Student: Burying a greasy side chain pays, but stripping water from a charge costs. This site on a GspH/FimT family pseudopilin from Xanthomonas mixes both across its strands and loops, so how should a helical minibinder cover it?

The target sequence is: MRSNASVTLCPSNDGATCANSGNWARWIVLRGTEVLRVSEVRPQLLVSVSSAISSANSRIVFRPDGLARDSTGARLLVGAVSICMATTRPPENQRMVAIAGGSRVAITRGTDPQCQTPADAPALM

The starting binder is: QEEEKEFPLRAQIYRLAIYSLYARGVARGRRGAARRVRRYRALLERFEEMTEEELEKSPAYRRFLREIQ

Here is the predicted structure of the unmutated complex.
Amino acid sequence: MRSNASVTLCPSNDGATCANSGNWARWIVLRGTEVLRVSEVRPQLLVSVSSAISSANSRIVFRPDGLARDSTGARLLVGAVSICMATTRPPENQRMVAIAGGSRVAITRGTDPQCQTPADAPALM
Amino acid sequence: QEEEKEFPLRAQIYRLAIYSLYARGVARGRRGAARRVRRYRALLERFEEMTEEELEKSPAYRRFLREIQ
């Protein structure tokens, strides 16, 4: 059987191809050139990605072994995507999806009224 | 819809998380990845209608959080 293709999460301006920006207001799931999903983030929410993800062309690429790699391809990606509302209500105004060792997906919470760029390994490391 | 405005972070972060798991599952060639995502989407729609207090008491929500890790 053929190996499966890599699957990418990335921002998109057209809903069909990855953008090269940190603005994830619309993000997609691609397998090769096939769009599997399109999602839009609500306007009041600010989306940012940690340094490791922005260095990897602002995308997360899961290879057929299920592992996401960093921009060099030699190491596992450790990075986070933050969705944040610049407000004090709710008091915990930030949620993050972290990609951690073994390409595990985890959710963490935070409080950051300024919605700054998240660390690569928020609270889980 | 009014309730969704009160908890917009939950819906968006959960959607990102379930599609990250979907992406990983599809990349690995796992059978049932699409069915699993559809199930999680249905659960997410239910969770979006619940208050934070109701979610904290929900066995389905606790199981969902374990499964996405």

Tutor: We can compare each variant with the parent, meaning the best design so far. All structures and binding outcomes here are computed predictions, not measurements.

Student: Does Y19R leave binding intact?

Tutor: No, it is predicted to impair binding severely. Tyr19, on the binder's first helix, rests against target Trp27 and Arg37 and hydrogen-bonds to the latter. The variant has no reliable bound structure to inspect, but trading an aromatic ring for a positive charge beside an arginine plausibly costs packing and adds repulsion.

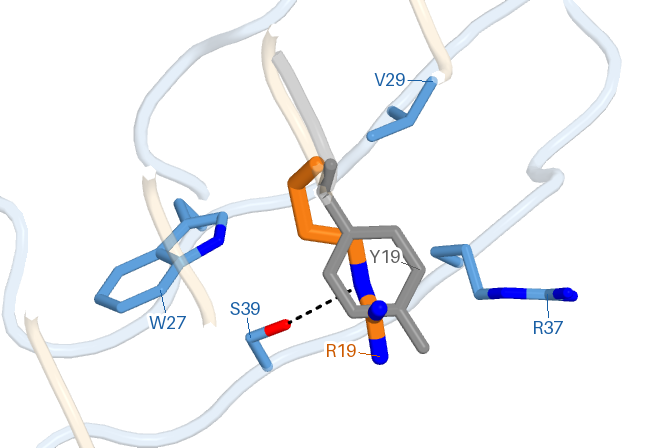
Y19R with target Trp27, Val29, Arg37 and Ser39; close-ups show the old side chain in gray, the new one in orange and target residues in blue. Throughout, dashed lines are the polar contacts of just the one model drawn; some don't hold up in repeat predictions, and the text doesn't count them.

Student: What's R24F likely to do to binding?

Tutor: Diminish it greatly, by prediction. Farther along that helix, binder Arg24 lies against target Phe62 and Gly66 and hydrogen-bonds to the backbone of Ser103. Phenylalanine cannot donate that bond, which may be the trouble, though the variant's placement is too uncertain to tell.

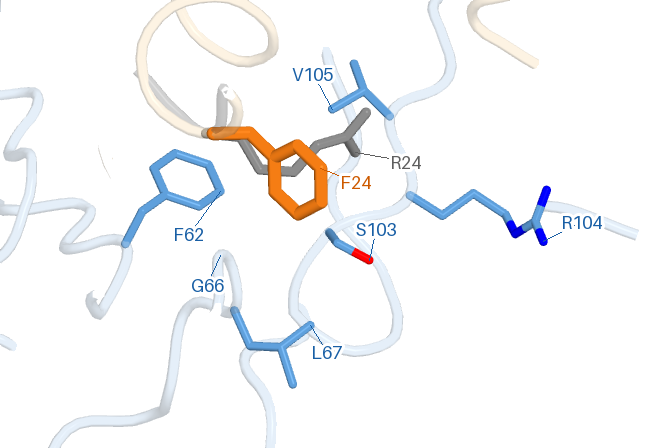
R24F with target Phe62, Gly66 and Ser103.

Student: Does the R15D variant bind the target more tightly than the parent?

Tutor: Yes, it is predicted to, and it becomes the parent. Binder Arg15, on the first helix, touches target Trp27. Aspartate keeps that contact and adds a salt bridge to target Arg37 and a hydrogen bond to Ser39. These probably outweigh the contact lost between binder Tyr22 and target Val29.

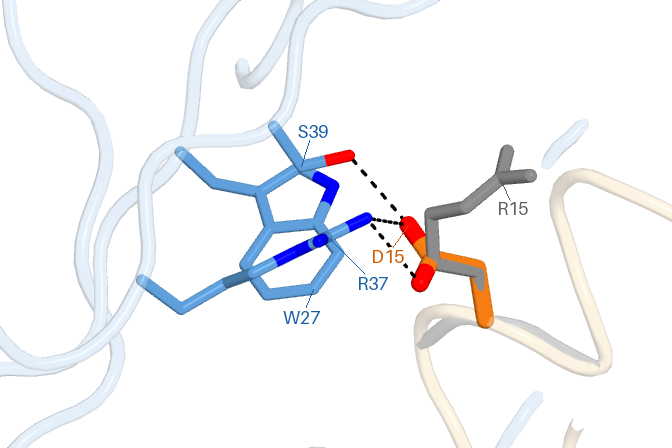
R15D with target Trp27, Arg37 and Ser39.

Student: How does P8L+S20L compare with the parent?

Tutor: It is expected to outperform it, and both mutations carry forward. Binder Ser20 reaches only target Val105, whereas Leu20 nestles among target Leu9, Ile60, Phe62, Val97, Ile99 and Val105. Binder Leu8 keeps proline's contact with target Arg42 and adds Gln44 and Met85. Meanwhile, binder Asp15 loses its salt bridge. Filling a hydrophobic hollow and removing a proline from the first helix could each help, so neither gets sole credit.

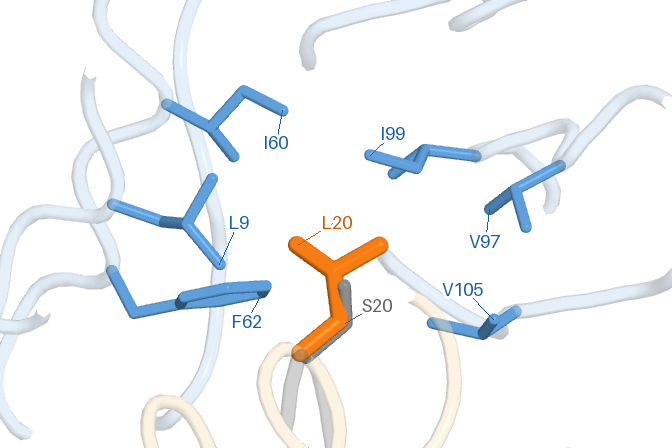
S20L with target Leu9, Ile60, Phe62, Val97, Ile99 and Val105.

Student: Does the reversal, D15R, leave binding intact?

Tutor: Yes, predicted binding is essentially untouched, and the parent keeps Asp15. Arginine gives up the contact with target Trp27 and the hydrogen bond to Ser39, merely grazing Ser39 and Glu40. Aspartate's advantage apparently depends on context, perhaps because its salt bridge is already absent in this parent.

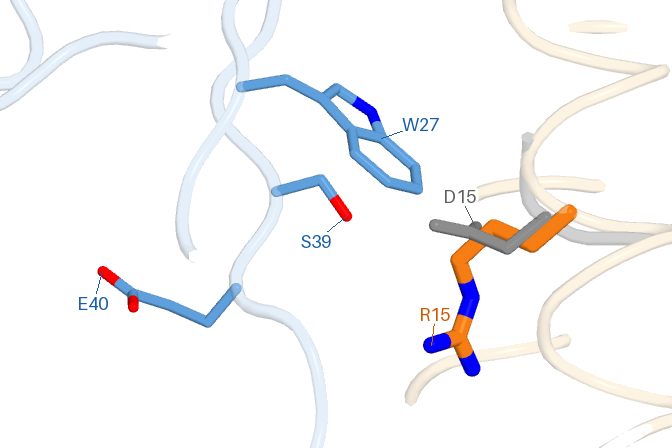
D15R with target Trp27, Ser39 and Glu40.

Student: What's L8I+R28K likely to do to binding?

Tutor: Likely nothing, as modelled, so the parent stays. Binder Ile8 still meets target Arg42 and Met85, exchanging Gln44 for Leu45. At the helix's far end, binder Lys28 retains target Gly66 but loses Asp65. Both swaps preserve the side chain's general character, which may be why the pair is tolerated.

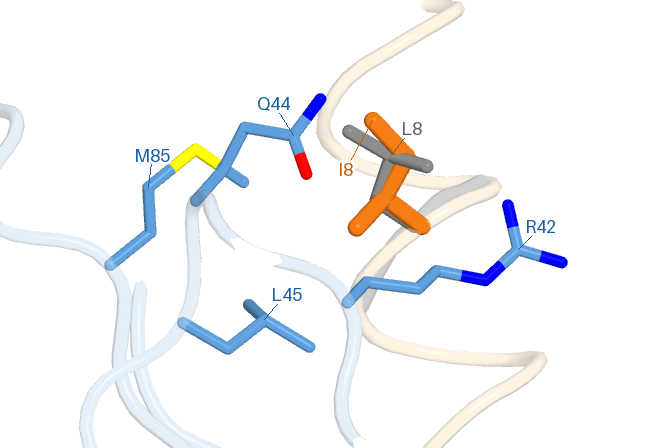
L8I with target Arg42, Gln44, Leu45 and Met85.

Student: Does the E2G+A17S variant bind more tightly than the parent?

Tutor: No, computed binding is essentially unchanged, and neither is kept. Binder Glu2 lies against target Arg89 and Pro90, forming a salt bridge with the arginine, while glycine hardly reaches them. Binder Ala17 touches target Ile107, while serine only skims it and Val97. These first-helix contacts seem to contribute little.

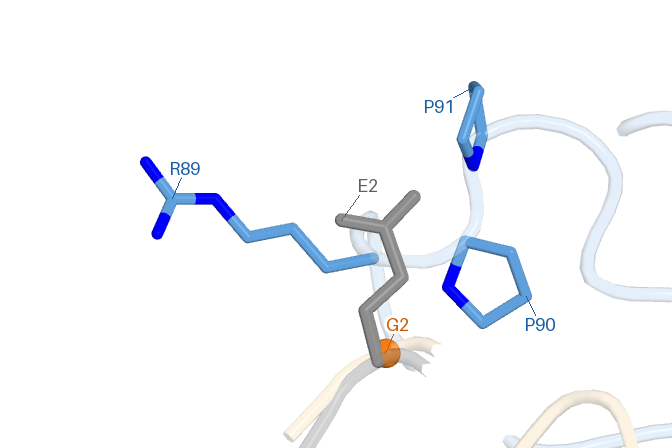
E2G with target Arg89, Pro90 and Pro91.

Student: How does E6M+Q69E measure up against the parent?

Tutor: The prediction is a match, so the parent stands. Binder Met6 keeps glutamate's contact with target Pro90 but loses the salt bridge to Arg95. The binder's last residue only brushes target Arg104 and Val105, as either glutamine or glutamate. Water competes strongly for exposed charges, which could make that bridge cheap to lose.

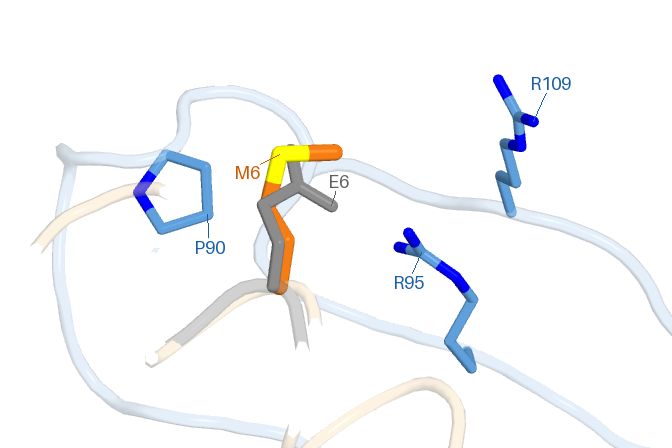
E6M with target Pro90, Arg95 and Arg109.

Student: Does V37F leave binding intact?

Tutor: Yes, and it improves predicted binding, giving a new parent. Val37, on the binder's second helix, has no consistent target contact, but phenylalanine reaches target Arg37. Aromatic rings pair well with arginine's flat, charged group, a plausible source of the gain. Shifts elsewhere may contribute, including a new hydrogen bond from binder Tyr19 to the backbone of target Val38.

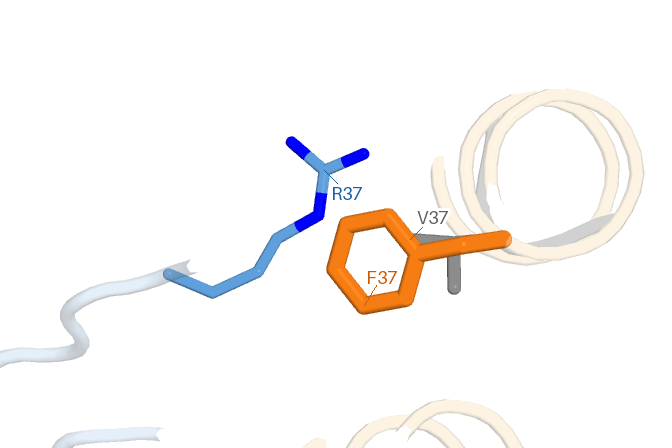
V37F with target Arg37.

Student: What's Q12K+V26A likely to do to binding?

Tutor: No real change is expected, and neither mutation is adopted. Like glutamine, binder Lys12 lies against target Val41, Leu45 and Ile83. It adds Trp27, and hydrogen-bonds to Ser39 and the Glu40 backbone instead of the Arg42 backbone. Binder Ala26 loses valine's packing with target Val7 and Leu36, but its backbone hydrogen-bonds to Arg31. Gains and losses along the first helix may cancel.

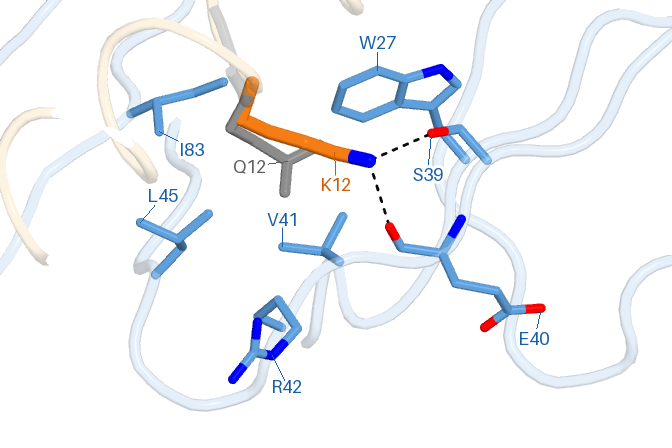
Q12K with target Trp27, Ser39, Glu40, Val41, Arg42, Leu45 and Ile83.

Student: Does the A23F variant hold the target more tightly than the parent?

Tutor: No, modelled binding is far weaker, so alanine stays. Binder Ala23, on the first helix, sits against target Phe62. The ring instead meets target Val7, Val29, Leu36 and Arg37, while distant binder Lys5 and Gln12 lose hydrogen bonds. That suggests the bulk disturbs how the whole helix sits, despite touching more residues locally.

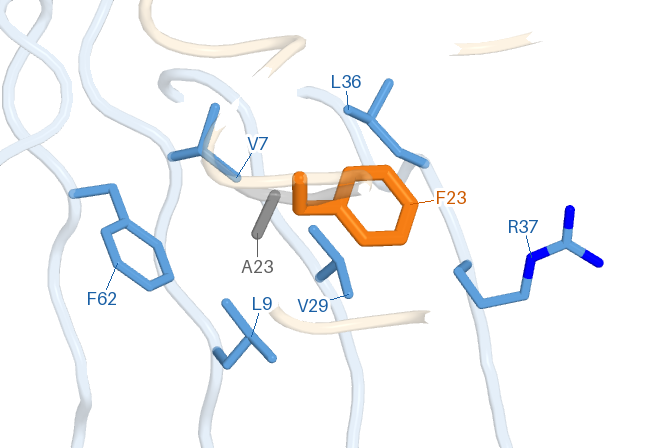
A23F with target Val7, Val29, Leu36, Arg37 and Phe62.

Student: How does E6R+Q12E fare against the parent?

Tutor: It is predicted to do better, and both carry forward. Binder Glu12 preserves glutamine's packing and its hydrogen bond to the backbone of target Arg42, and adds a salt bridge to that residue. Binder Arg6 still touches target Pro90 but forfeits the bridges Glu6 makes to Arg95 and Arg109 in the parent. The new charge pair is an appealing explanation, but neither mutation appears alone.

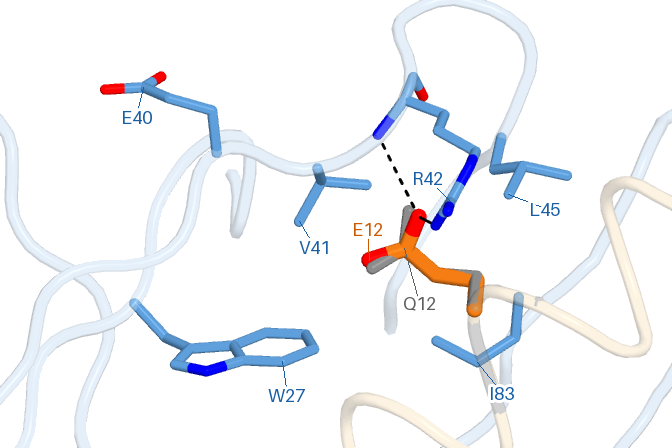
Q12E with target Val41, Arg42, Leu45 and Ile83.

Student: Does Y22L leave binding intact?

Tutor: No, it sharply impairs predicted binding and is dropped. Binder Tyr22 spreads from the first helix across target Val29, Leu36 and Arg37, whereas leucine scarcely reaches Arg37. Being hydrophobic seems insufficient here without the ring's length and breadth.

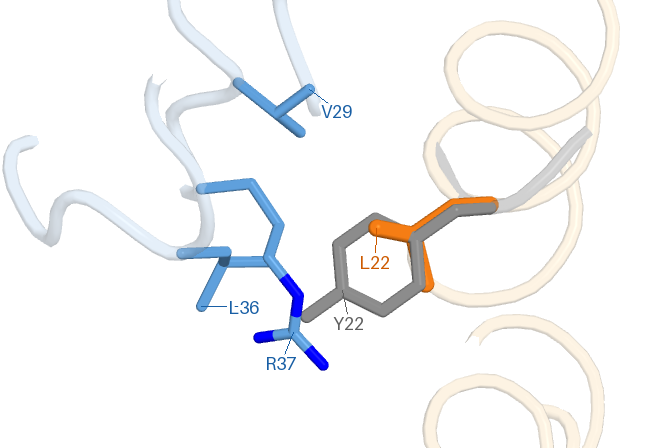
Y22L with target Val29, Leu36 and Arg37.

Student: What's L16I likely to do to binding?

Tutor: It is expected to diminish it greatly, so leucine remains. Binder Leu16, midway along the first helix, fits among target Leu9, Trp27, Val81 and Val97. Isoleucine gains target Ile83 but loses Leu9 and Val97. It has the same atoms but branches nearer the backbone, so this pocket probably selects for shape.

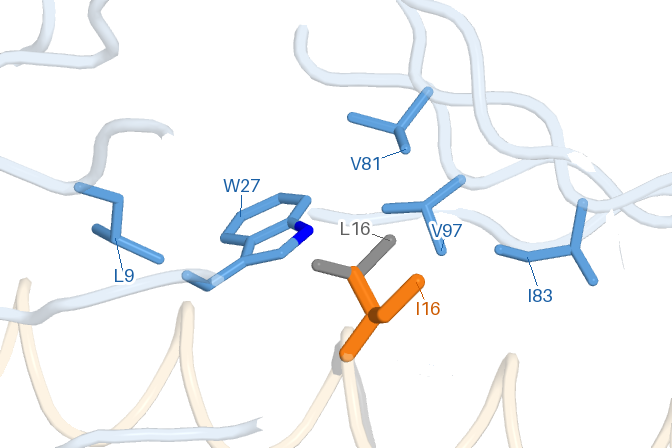
L16I with target Leu9, Trp27, Val81, Ile83 and Val97.

Student: Does the A34R variant bind more tightly than the parent?

Tutor: No, predicted binding is about the same, and the parent stays. Ala34, on the binder's second helix, makes only glancing contact with target Arg37. Arginine puts a like charge near it with no evident penalty, perhaps because the flexible side chain stays surrounded by water.

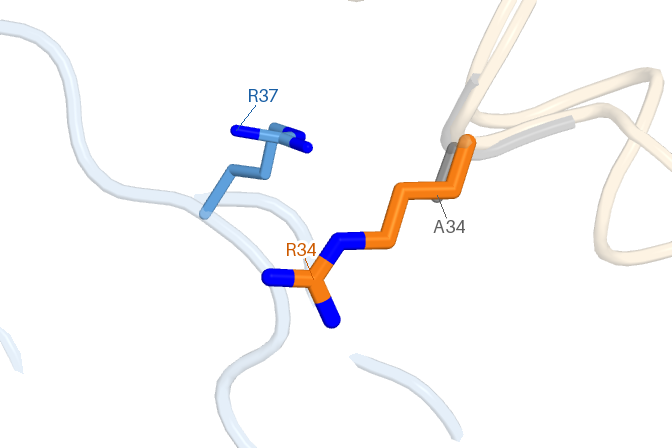
A34R with target Arg37.

Student: How does E48R compare with the parent?

Tutor: It is predicted to underperform and is not kept. Glu48, also on the binder's second helix, forms a salt bridge with target Arg42. Arginine turns that attraction into a meeting of like charges, the likely cause. A new bridge between binder Glu52 and target Arg109 apparently fails to compensate.

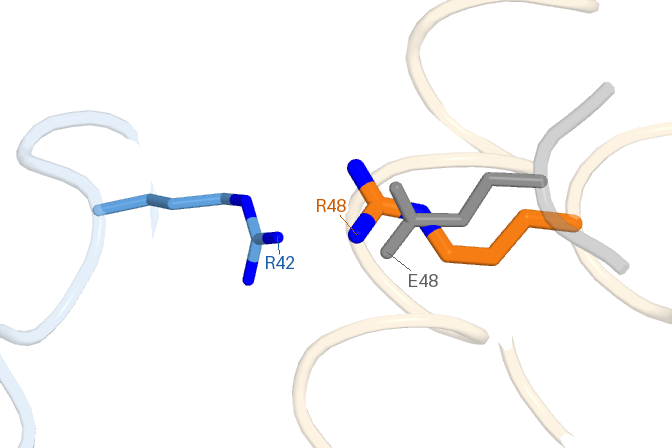
E48R with target Arg42.

Student: Does I13A+A34R leave binding intact?

Tutor: No, it impairs computed binding, so the parent stands. Binder Ile13, on the first helix, covers target Ile83, Arg95, Met96, Val97 and Ile107, while alanine retains only Arg95 and Ile107. Binder Arg34 again approaches target Arg37. Since A34R alone makes little difference to this parent, the lost isoleucine packing is probably responsible.

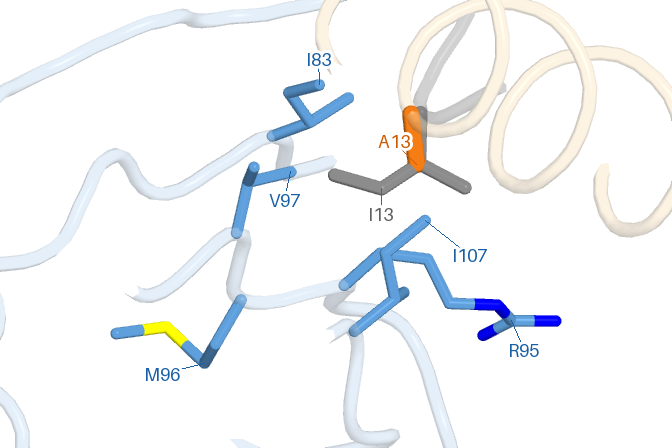
I13A with target Ile83, Arg95, Met96, Val97 and Ile107.

Student: What's Y19A+R28A likely to do to binding?

Tutor: Diminish it, the prediction says, and neither is kept. Binder Ala19 still touches target Trp27 but loses tyrosine's contacts with Arg37 and Ser39 and its hydrogen bond to the Val38 backbone. Binder Arg28 rests on target Asp65 and Gly66, while alanine just grazes Pro64 and Gly66. Either truncation could account for the decline.

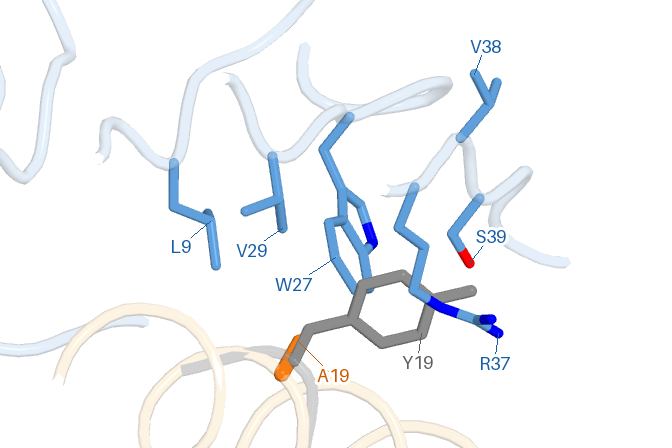
Y19A with target Trp27, Arg37, Val38 and Ser39.

Student: Which design comes out best overall?

Tutor: The one carrying E6R+P8L+Q12E+R15D+S20L+V37F. It is predicted to be far better than the start, and its interface is modelled with confidence.

Its sequence is: QEEEKRFLLRAEIYDLAIYLLYARGVARGRRGAARRFRRYRALLERFEEMTEEELEKSPAYRRFLREIQ

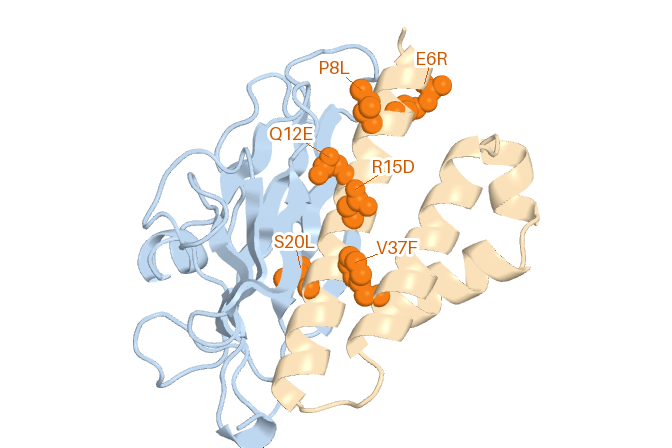
The final complex, with the target in pale blue, the binder in pale orange and side chains that differ from the start as orange spheres.

Student: So what does this target want from a binder?

Tutor: The predictions favor a helix that lays well-fitted hydrophobic side chains across the target's strands. On the binder, that means a substantial one such as Ile13, leucine rather than isoleucine at 16, and a small residue at 23. Leu20 and Leu8 help as a pair. Aromatic rings at binder positions 19, 22 and 37 suit the surface around target Arg37, and binder Arg24 supplies both packing and a hydrogen bond to the target's backbone.

They also favor acids around target Arg42, which pairs with binder Glu12, Asp15 and Glu48 in the final model, the clearest evidence being for Glu48. Binder positions 2, 6, 34 and 69 appear more forgiving about charge. The changes they disfavor are arginine at 19 or 48, phenylalanine at 23 or 24, and shrinking or reshaping the side chains at 13, 16 and 22.